Substitutions in a minibinder against an Asgard nucleotidyltransferase domain protein

The target was the polymerase beta nucleotidyltransferase domain-containing protein from the Asgard group.

Target sequence: MERKLLERLKKDFSKLAKDPEVLAILLYGSHARGEASSRSDIDICIVAPKTKDQVELLRKAWREVGGKYDLWLFEELPLYIQAEIIDTHKVVYCKDLPELFEYFYPYRKRIAEFRYRQKMALGDGLDS

Starting binder sequence: GLEAIKRALAELLKEIQKALFREMDRRVEEVYQEAERRGSARSPAEVEREAREVARSMFSATKRFQRRYLRLLQ

Predicted starting complex, target first:
Amino acid sequence: MERKLLERLKKDFSKLAKDPEVLAILLYGSHARGEASSRSDIDICIVAPKTKDQVELLRKAWREVGGKYDLWLFEELPLYIQAEIIDTHKVVYCKDLPELFEYFYPYRKRIAEFRYRQKMALGDGLDS
Amino acid sequence: GLEAIKRALAELLKEIQKALFREMDRRVEEVYQEAERRGSARSPAEVEREAREVARSMFSATKRFQRRYLRLLQ
């Protein structure tokens, strides 16, 4: 199931993958976690940190793939969803994996700092 | 014209989505703040699980909103 879905995604996003602003196209959510049913949403994240126009890039993507997928730009998403993507994604397309890893690094740091601070706050309450 | 209207609607949808994501962040922070006020009633793992569920639930609602109005942007 996952292999067939990824093959379909690579085909459907092949045109968008040629856009020079697109660094990566990632599957996340229940399908990436292996928890999806046949009726689950298919969650797609477009990583395009250097895009000059986020709205037009998303409109272009919607025109090319239609309403089959829930499409978001990585930078639009709230921290908890960004963390899920970084932790669980499957790669549909990536222009340069080292570049994607470097792009994610400051987000990984921010997420780790948030998690650490919450643990320390709760740990102080537990130790008291 | 039509394309200008579609662009304006896309910008409005983006602003609405940003507000919903800020509310999601606020609700997640409330989960941690409530846990801190209660002290050792729950483990850090349980609080984190609740925060993650709140985030996923609100994101699911935001996706339903976007899907409903996506066709206005085409």
């Amino acid at each position: 199931m996952e292999r067939k879905l990824l093959e379909r995604l690579k085909k459907d996003f092949s045109k968008l993958a040629k856009d020079p602003e697109v660094l990566a196209i990632l599957l996340y959510g229940s399908h990436a976690r292996g928890e999806a049913s046949s009726r689950s949403d298919i969650d797609i994240c477009i990583v395009a940190p250097k895009t000059k126009d986020q709205v037009e890039l998303l409109r272009k993507a919607w025109r090319e793939v239609g309403g089959k997928y829930d499409l978001w730009l990585f930078e639009e998403l709230p921290l908890y969803i960004q963390a899920e993507i970084i932790d669980t994604h499957k790669v549909v397309y990536c222009k340069d994996l080292p570049e994607l890893f470097e792009y994610f690094y400051p987000y990984r740091k921010r997420i780790a700092e948030f998690r650490y601070r919450q643990k320390m706050a709760l740990g102080d309450g537990l130790d008291s | 014209g039509l394309e200008a209207i579609k662009r304006a609607l896309a910008e409005l949808l983006k602003e609405i989505q940003k507000a919903l994501f800020r509310e999601m962040d606020r609700r997640v922070e409330e989960v941690y703040q409530e846990a801190e006020r209660r002290g050792s009633a729950r483990s850090p793992a349980e609080v984190e699980r609740e925060a993650r569920e709140v985030a996923r639930s609100m994101f699911s609602a935001t996706k339903r909103f976007q899907r409903r109005y996506l066709r206005l942007l085409q």

Binding was never measured, and all structures and outcomes described here were computed predictions.

Step 1. Arg7→Tyr + Glu36→Ala, both in the binder's first helix, was predicted to be helpful. Arg7 had formed salt bridges with target Asp53 and Glu56 and touched Val55, whereas the tyrosine found no steady partner. Position 36 still only grazed the target around Ala121 and Leu122. Elsewhere, binder Glu48 gained a salt bridge to target Arg115, while binder Glu3 lost its bridge to target Arg59. Contacts at the substituted positions did not explain the gain. This design became the template, the best so far and the basis for further substitutions.

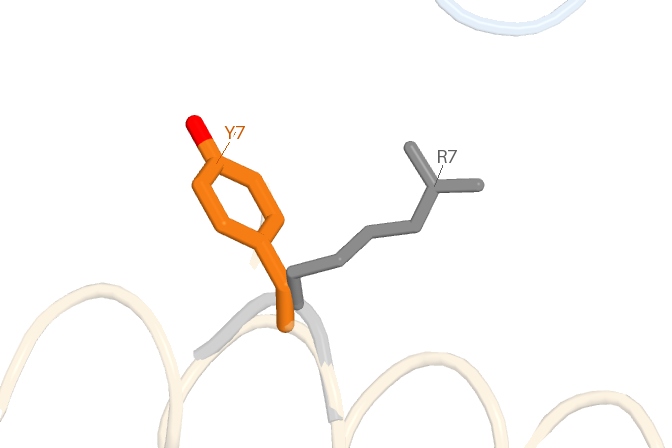
Arg7→Tyr with the old binder laid onto the new pose, the old side chain gray and the new one orange; target residues, blue in close-ups, were too distant to draw here. Each close-up shows one of several predicted models, with close polar atoms joined by dashes; the text counts only contacts that most of the models share.

Step 2. The prediction for Gln17→Phe + Pro44→Trp was that the pair was helpful. In the binder's second helix, Pro44 had touched only target Leu122, but the tryptophan spread across target Arg115, Gln118, Lys119 and Leu122. Phe17 lay against target Trp72, as the glutamine had. An indole covering long side chains and an aromatic neighbour for Trp72 could each have buried more nonpolar surface, so neither could take sole credit. Both entered the template.

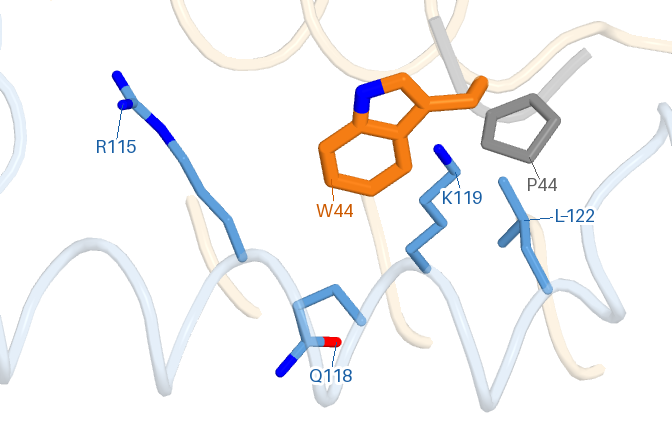
Pro44→Trp with target Arg115, Gln118, Lys119 and Leu122.

Step 3. Glu29→Asp + Lys63→Phe was predicted to be very harmful. Lys63, in the binder's second helix, had formed salt bridges with target Asp41 and Asp43 beside Asp70. Phenylalanine put an uncharged ring against this acidic patch, and binder Arg67 also lost its bridge to target Asp70. Position 29 traded contact with target Phe114 for a hydrogen bond to Gln118. Lost charge pairing was the likelier cause, although the substitutions were not separated. Neither was kept.

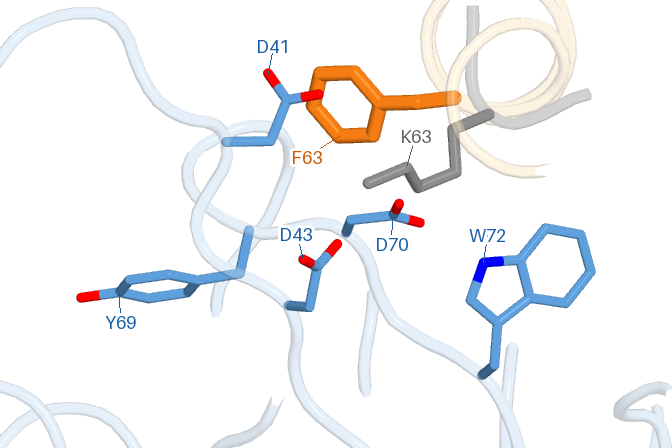
Lys63→Phe with target Asp41, Asp43, Tyr69, Asp70 and Trp72.

Step 4. On its own, Tyr32→Phe was predicted to be helpful. The tyrosine, in the first helix, had rested on target Phe114 and Gln118. Phenylalanine kept these partners and added target Tyr80 and Leu122. Nearby, binder Val28 reached target Phe114, and binder Glu48 gained a hydrogen bond to target Tyr80. Removing the hydroxyl probably let the ring settle further into a largely hydrophobic site. Phe32 was carried into the template.

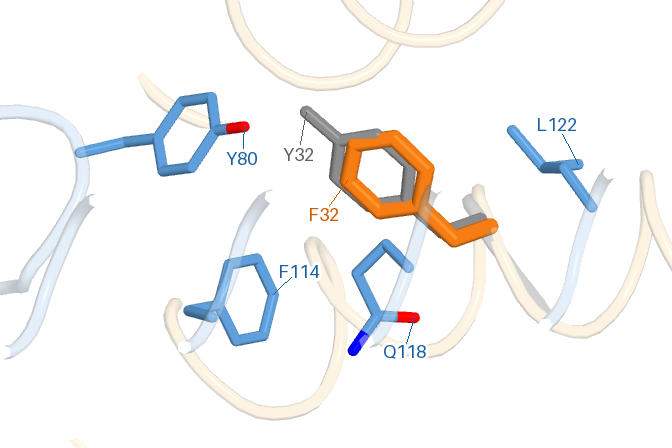
Tyr32→Phe among target Tyr80, Phe114, Gln118 and Leu122.

Step 5. Ala55→Tyr came out as harmful in the prediction. The alanine, in the second helix, had only brushed target Tyr80 and Ile81, and the tyrosine made fuller contact with them. However, binder Val28, Phe32 and Ala36 came away from target Phe114, Tyr80 and Leu122, respectively. The bulky ring may have gained its own contacts at the expense of the first helix's fit. The template kept alanine.

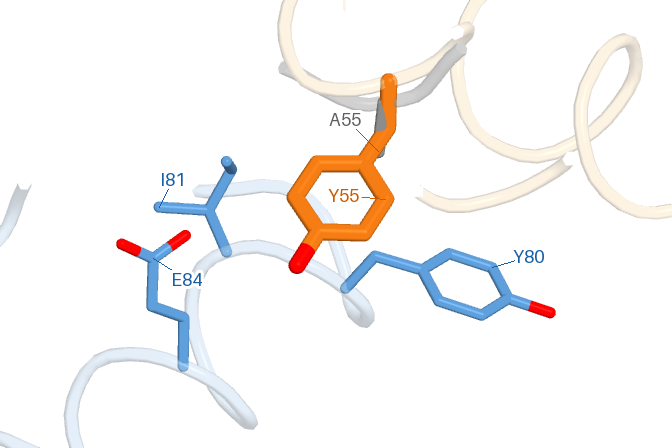
Ala55→Tyr beside target Tyr80, Ile81 and Glu84.

Step 6. Glu29→Gln was predicted to be harmless but no improvement, and was not adopted. The glutamate had leaned on target Phe114, which the similarly sized amide only skimmed. Neither the negative charge nor that contact appeared to contribute much.

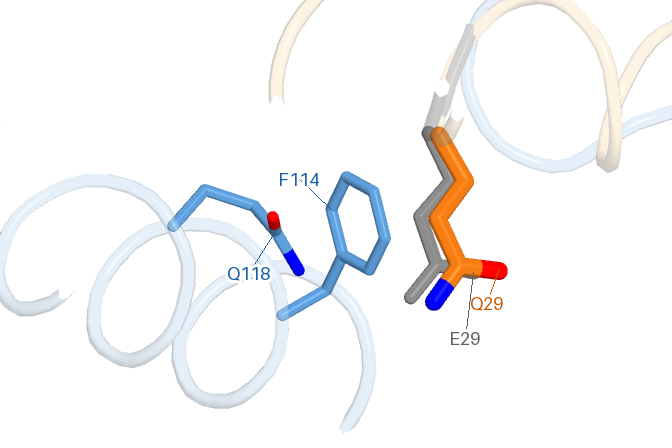
Glu29→Gln with target Phe114 and Gln118.

Step 7. Together, Glu3→Tyr + Ala51→Ser were predicted to be harmful. Near the binder's N terminus, Glu3 had formed a salt bridge with target Arg59. Tyrosine instead lay against that arginine and hydrogen-bonded to target Glu56. Ser51 was as marginal to target Tyr80 as the alanine had been, but Tyr80 lost its contact with binder Phe32 and its hydrogen bond with binder Glu48. Either the missing charge pair or the disturbance around Tyr80 could have been responsible. The template was unchanged.

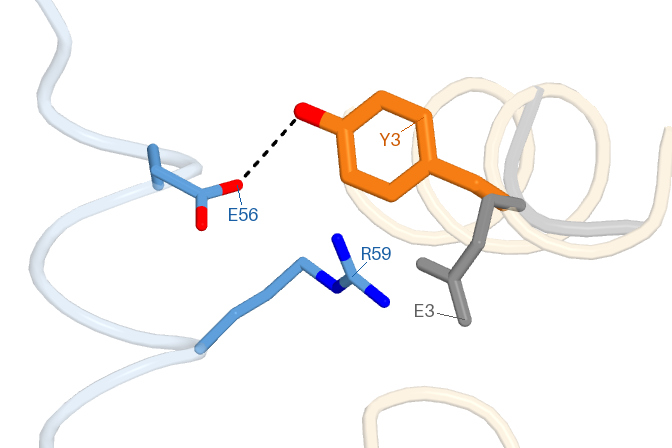
Glu3→Tyr beside target Glu56 and Arg59.

Step 8. For Glu29→Arg + Ala55→Met, the predicted effect was neutral. Arg29 still rested on target Phe114 despite the reversed charge. Met55 reached target Pro78, Tyr80 and Ile81, where alanine had made little contact, while binder Val28 slipped off target Tyr80 and binder Ala36 off target Leu122. A flexible chain seemed easier to accommodate at position 55 than the ring of step 5, though gains and losses may have cancelled. The pair was not carried forward.

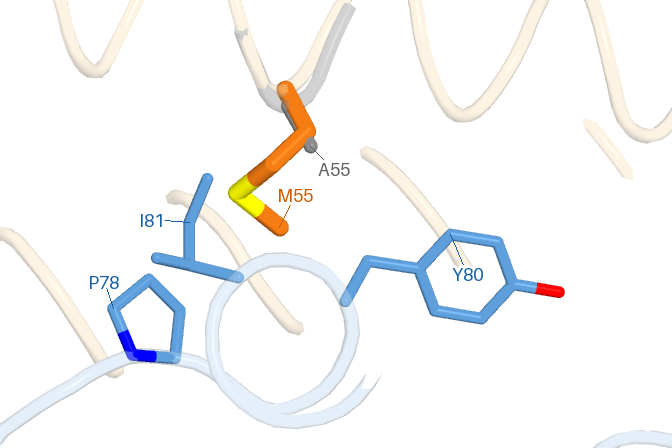
Ala55→Met with target Pro78, Tyr80 and Ile81.

Step 9. Val28→Ile + Gln66→Arg was predicted to be harmless, with no gain over the template, which stayed as it was. Ile28 met the same target rings as valine, Tyr80 and Phe114. In the second helix, Arg66 preserved the glutamine's hydrogen bond to the backbone of target Leu71 and its contact with Trp72, and also reached target Trp62. Each replacement apparently did the job of the original, one hydrophobic and the other polar.

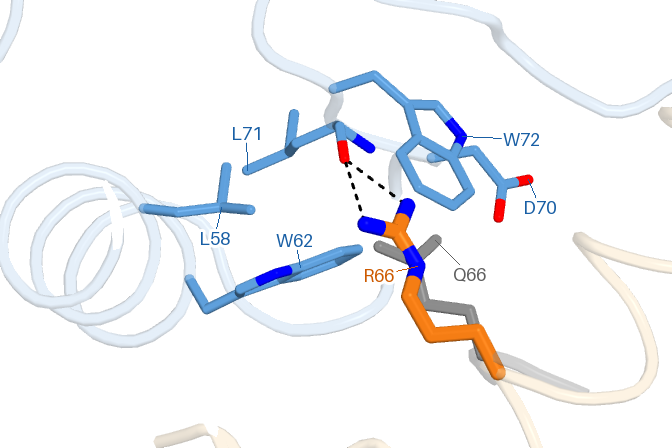
Gln66→Arg with target Leu58, Trp62, Asp70, Leu71 and Trp72.

Step 10. The pair Ala10→Ile + Phe17→Leu was predicted to make little difference. Leu17 stayed against target Trp72, suggesting that an aliphatic side chain could stand in for the ring. Ile10 lost the alanine's contact with target Arg59, and binder Glu3 and Tyr7 parted from target Arg59 and Asp53, respectively. New hydrophobic contacts may have compensated, as binder Leu70 met target Leu58 and Leu71, and binder Leu73 met target Val55. Neither substitution was retained.

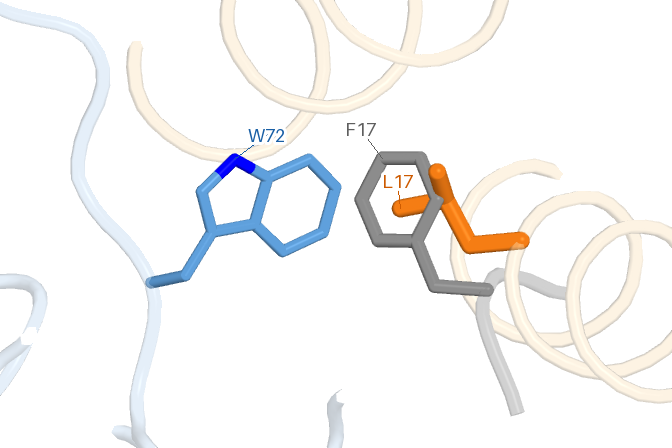
Phe17→Leu beside target Trp72.

Step 11. Phe21→Arg + Ala35→Met was predicted to be harmful and was dropped. From the middle of the first helix, Phe21 had covered target Trp72, Glu76, Leu77 and Pro78. Arginine lost Trp72 and brought a charge to a mostly nonpolar surface, forming no salt bridge with Glu76. Met35 made firmer contact with target Leu122 than alanine had. Loss of the aromatic ring was the more plausible cause, although it was not tested alone.

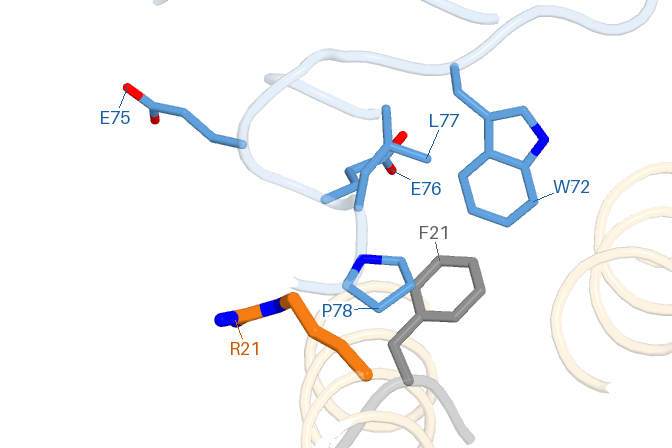
Phe21→Arg with target Trp72, Glu75, Glu76, Leu77 and Pro78.

Step 12. With Ala10→Val + Lys63→Tyr, the predicted effect was harmful. Val10 added target Val55 and Trp62 to the alanine's contact with Arg59. Tyr63 lay against target Asp41 and Asp70 but could not replace the lysine's salt bridges to Asp41 and Asp43. As in step 3, a neutral ring at position 63 came with binder Thr62 leaving target Trp72. Both steps suggested that the acidic patch favored a positive charge, though each included another substitution. The template stood.

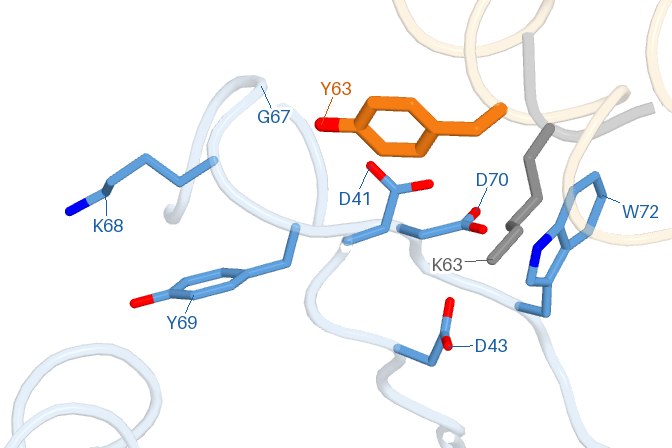
Lys63→Tyr with target residues including Asp41, Asp43, Asp70 and Trp72.

Step 13. Ala36→Asn was harmless in the prediction, scoring no advantage, so alanine stayed. The methyl group had rested on target Leu122, whereas the asparagine only grazed target Ala121 and Leu122. This position, late in the first helix, probably lay near enough to the rim of the interface to accept a small polar group.

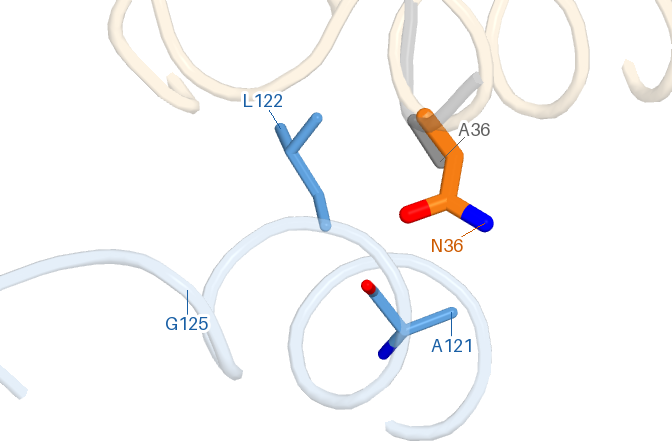
Ala36→Asn near target Ala121, Leu122 and Gly125.

Step 14. Arg42→Ile + Glu48→Asp was predicted to be neutral. Arg42, in the loop between the binder's helices, had scarcely reached target Leu126, and isoleucine made no lasting contact. Although shorter than glutamate, Asp48 kept the hydrogen bond to target Tyr80 and the salt bridge to target Arg115. Either carboxylate seemed able to serve there, and the template was not replaced.

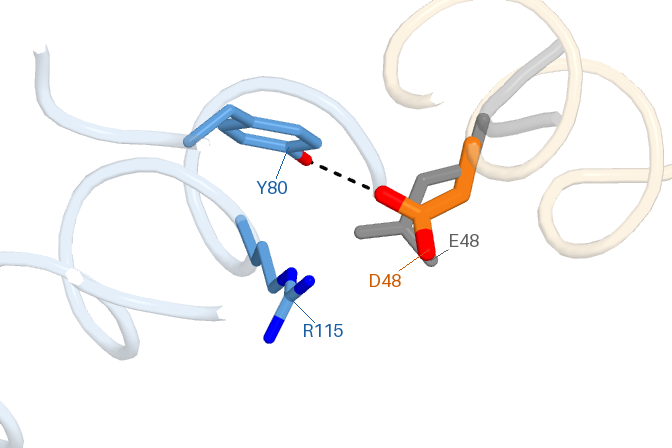
Glu48→Asp with target Tyr80 and Arg115.

Step 15. For Gly39→Thr + Glu48→Asp, no real change was predicted, and neither substitution was kept. Asp48 again paired with target Tyr80 and Arg115. In the binder's loop, Gly39 had been at the edge of contact with target Gly125, and threonine had no steady partner. Together with step 14, this suggested that these loop positions contributed little to the interface.

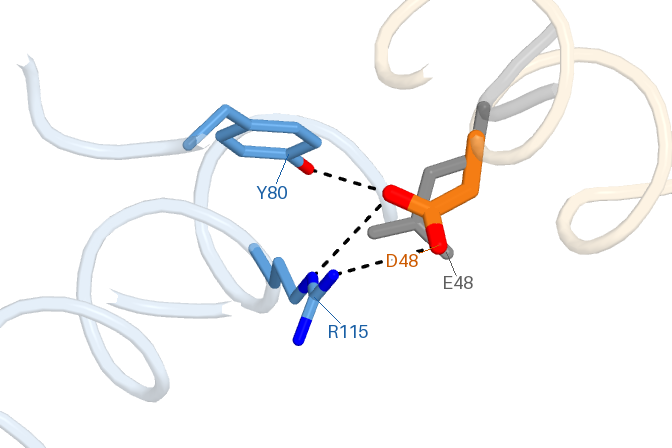
Glu48→Asp beside target Tyr80 and Arg115.

Step 16. Asp25→Met was predicted to be harmless but of no benefit. In the first helix, Asp25 had touched target Pro78 and hydrogen-bonded to the backbone of Leu79. Methionine gave up that bond and stretched over target Pro78, Leu79, Tyr80 and Phe114, while binder Phe32 lost contact with Tyr80 and Phe114. The new side chain may simply have taken over surface that was already covered. The template kept aspartate.

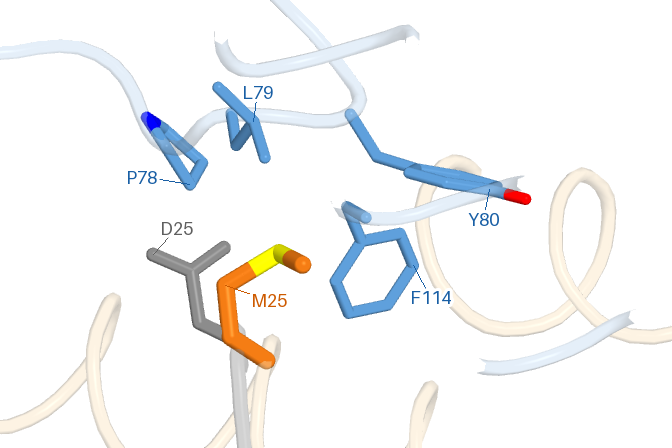
Asp25→Met among target Pro78, Leu79, Tyr80 and Phe114.

Step 17. In combination, Asp25→Ala + Glu29→His were predicted to be harmful and were discarded. Alanine lost the aspartate's contact with target Pro78 and its hydrogen bond to the Leu79 backbone, without the hydrophobic reach that methionine had offered. His29 only skimmed target Phe114 and Gln118. Since weaker contact with Phe114 had been harmless in step 6, the vacated site at position 25 was the likelier cause, though the histidine could not be excluded.

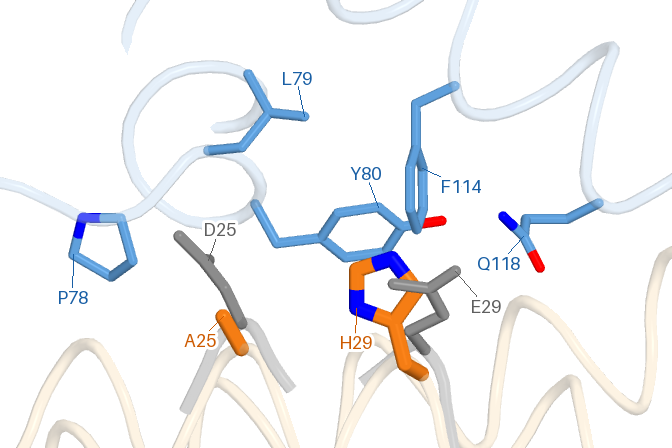
Asp25→Ala + Glu29→His with target Pro78, Leu79, Tyr80, Phe114 and Gln118.

Step 18. Trp44→Pro + Phe59→Tyr had a strongly harmful predicted effect. Restoring proline uncovered target Arg115, Gln118 and Lys119, leaving only the contact with Leu122. Binder Val28 and Glu29 also left target Phe114, and binder Phe32 left target Tyr80. Tyr59 kept the phenylalanine's contacts with target Tyr28, Trp72, Leu77 and Ile81 and added a hydrogen bond to Tyr28. Loss of the indole fitted the result of step 2, but a hydroxyl in a hydrophobic pocket might also have carried a cost. Neither was adopted.

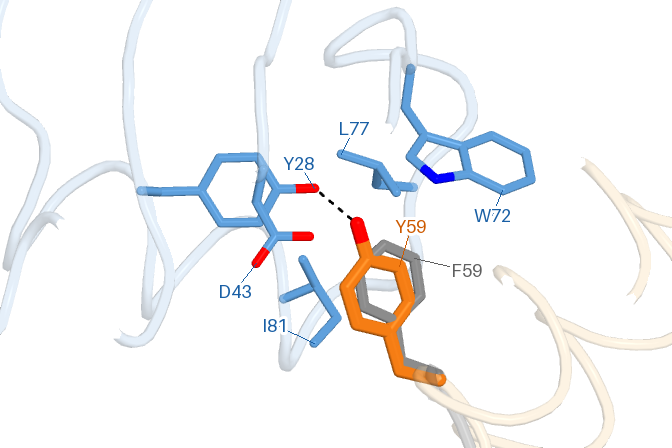
Phe59→Tyr with target Tyr28, Asp43, Trp72, Leu77 and Ile81.

Step 19. Phe59→Trp, in the second helix, was predicted to be harmful. The larger ring still met target Trp72, Leu77 and Ile81 but lost target Tyr28, and binder Phe32 came off target Tyr80. The pocket seemed suited to a plain phenyl ring, with the indole perhaps shifting how the binder sat. The template kept phenylalanine.

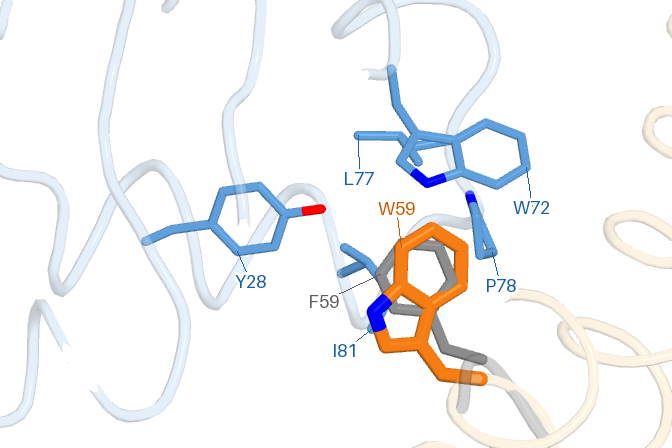
Phe59→Trp with target Tyr28, Trp72, Leu77, Pro78 and Ile81.

The best design overall was the template from step 4, carrying Arg7→Tyr + Gln17→Phe + Tyr32→Phe + Glu36→Ala + Pro44→Trp. It was predicted to be far better than the starting binder, and its interface was modelled with confidence.

Final binder sequence: GLEAIKYALAELLKEIFKALFREMDRRVEEVFQEAARRGSARSWAEVEREAREVARSMFSATKRFQRRYLRLLQ

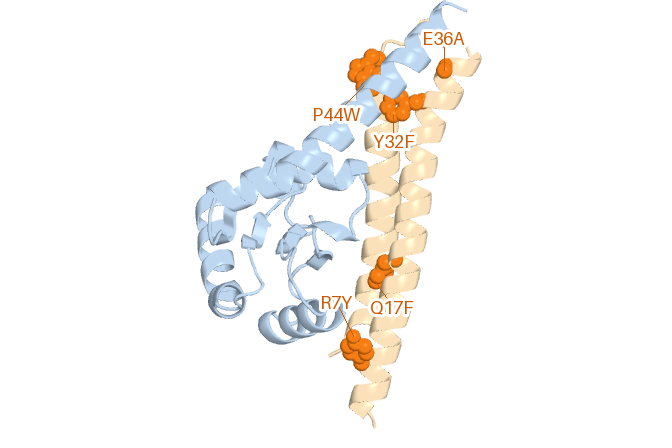
The whole final complex, with the target pale blue, the binder pale orange and the side chains that differ from the start as orange spheres.

The predictions favored a binder that covered the target's nonpolar surfaces with well-fitted hydrophobic side chains. Binder Phe17, Phe21 and Phe59 gathered around target Trp72, with leucine apparently acceptable at position 17. Binder Val28 and Phe32 covered target Tyr80 and Phe114, and phenylalanine in place of tyrosine at position 32 was the only gain traced to a single substitution. A large aromatic at position 44 appeared to suit the target helix from Arg115 to Leu122.

Among polar contacts, the favored designs kept binder Lys63 and Arg67 facing target Asp41, Asp43 and Asp70, and a carboxylate at position 48 facing target Tyr80 and Arg115. Position 25 seemed to need either a hydrogen bond to the backbone of target Leu79 or a hydrophobic chain long enough to reach that surface. Binder positions 29, 36, 39 and 42 allowed some variety.

The predictions argued against tyrosine at position 55 and tryptophan at 59. On the weaker evidence of paired substitutions, they also disfavored neutral rings at 63, arginine at 21, alanine at 25, and the combinations Trp44→Pro + Phe59→Tyr and Glu3→Tyr + Ala51→Ser. Extra bulk was generally not rewarded when its new contacts came at the expense of existing ones.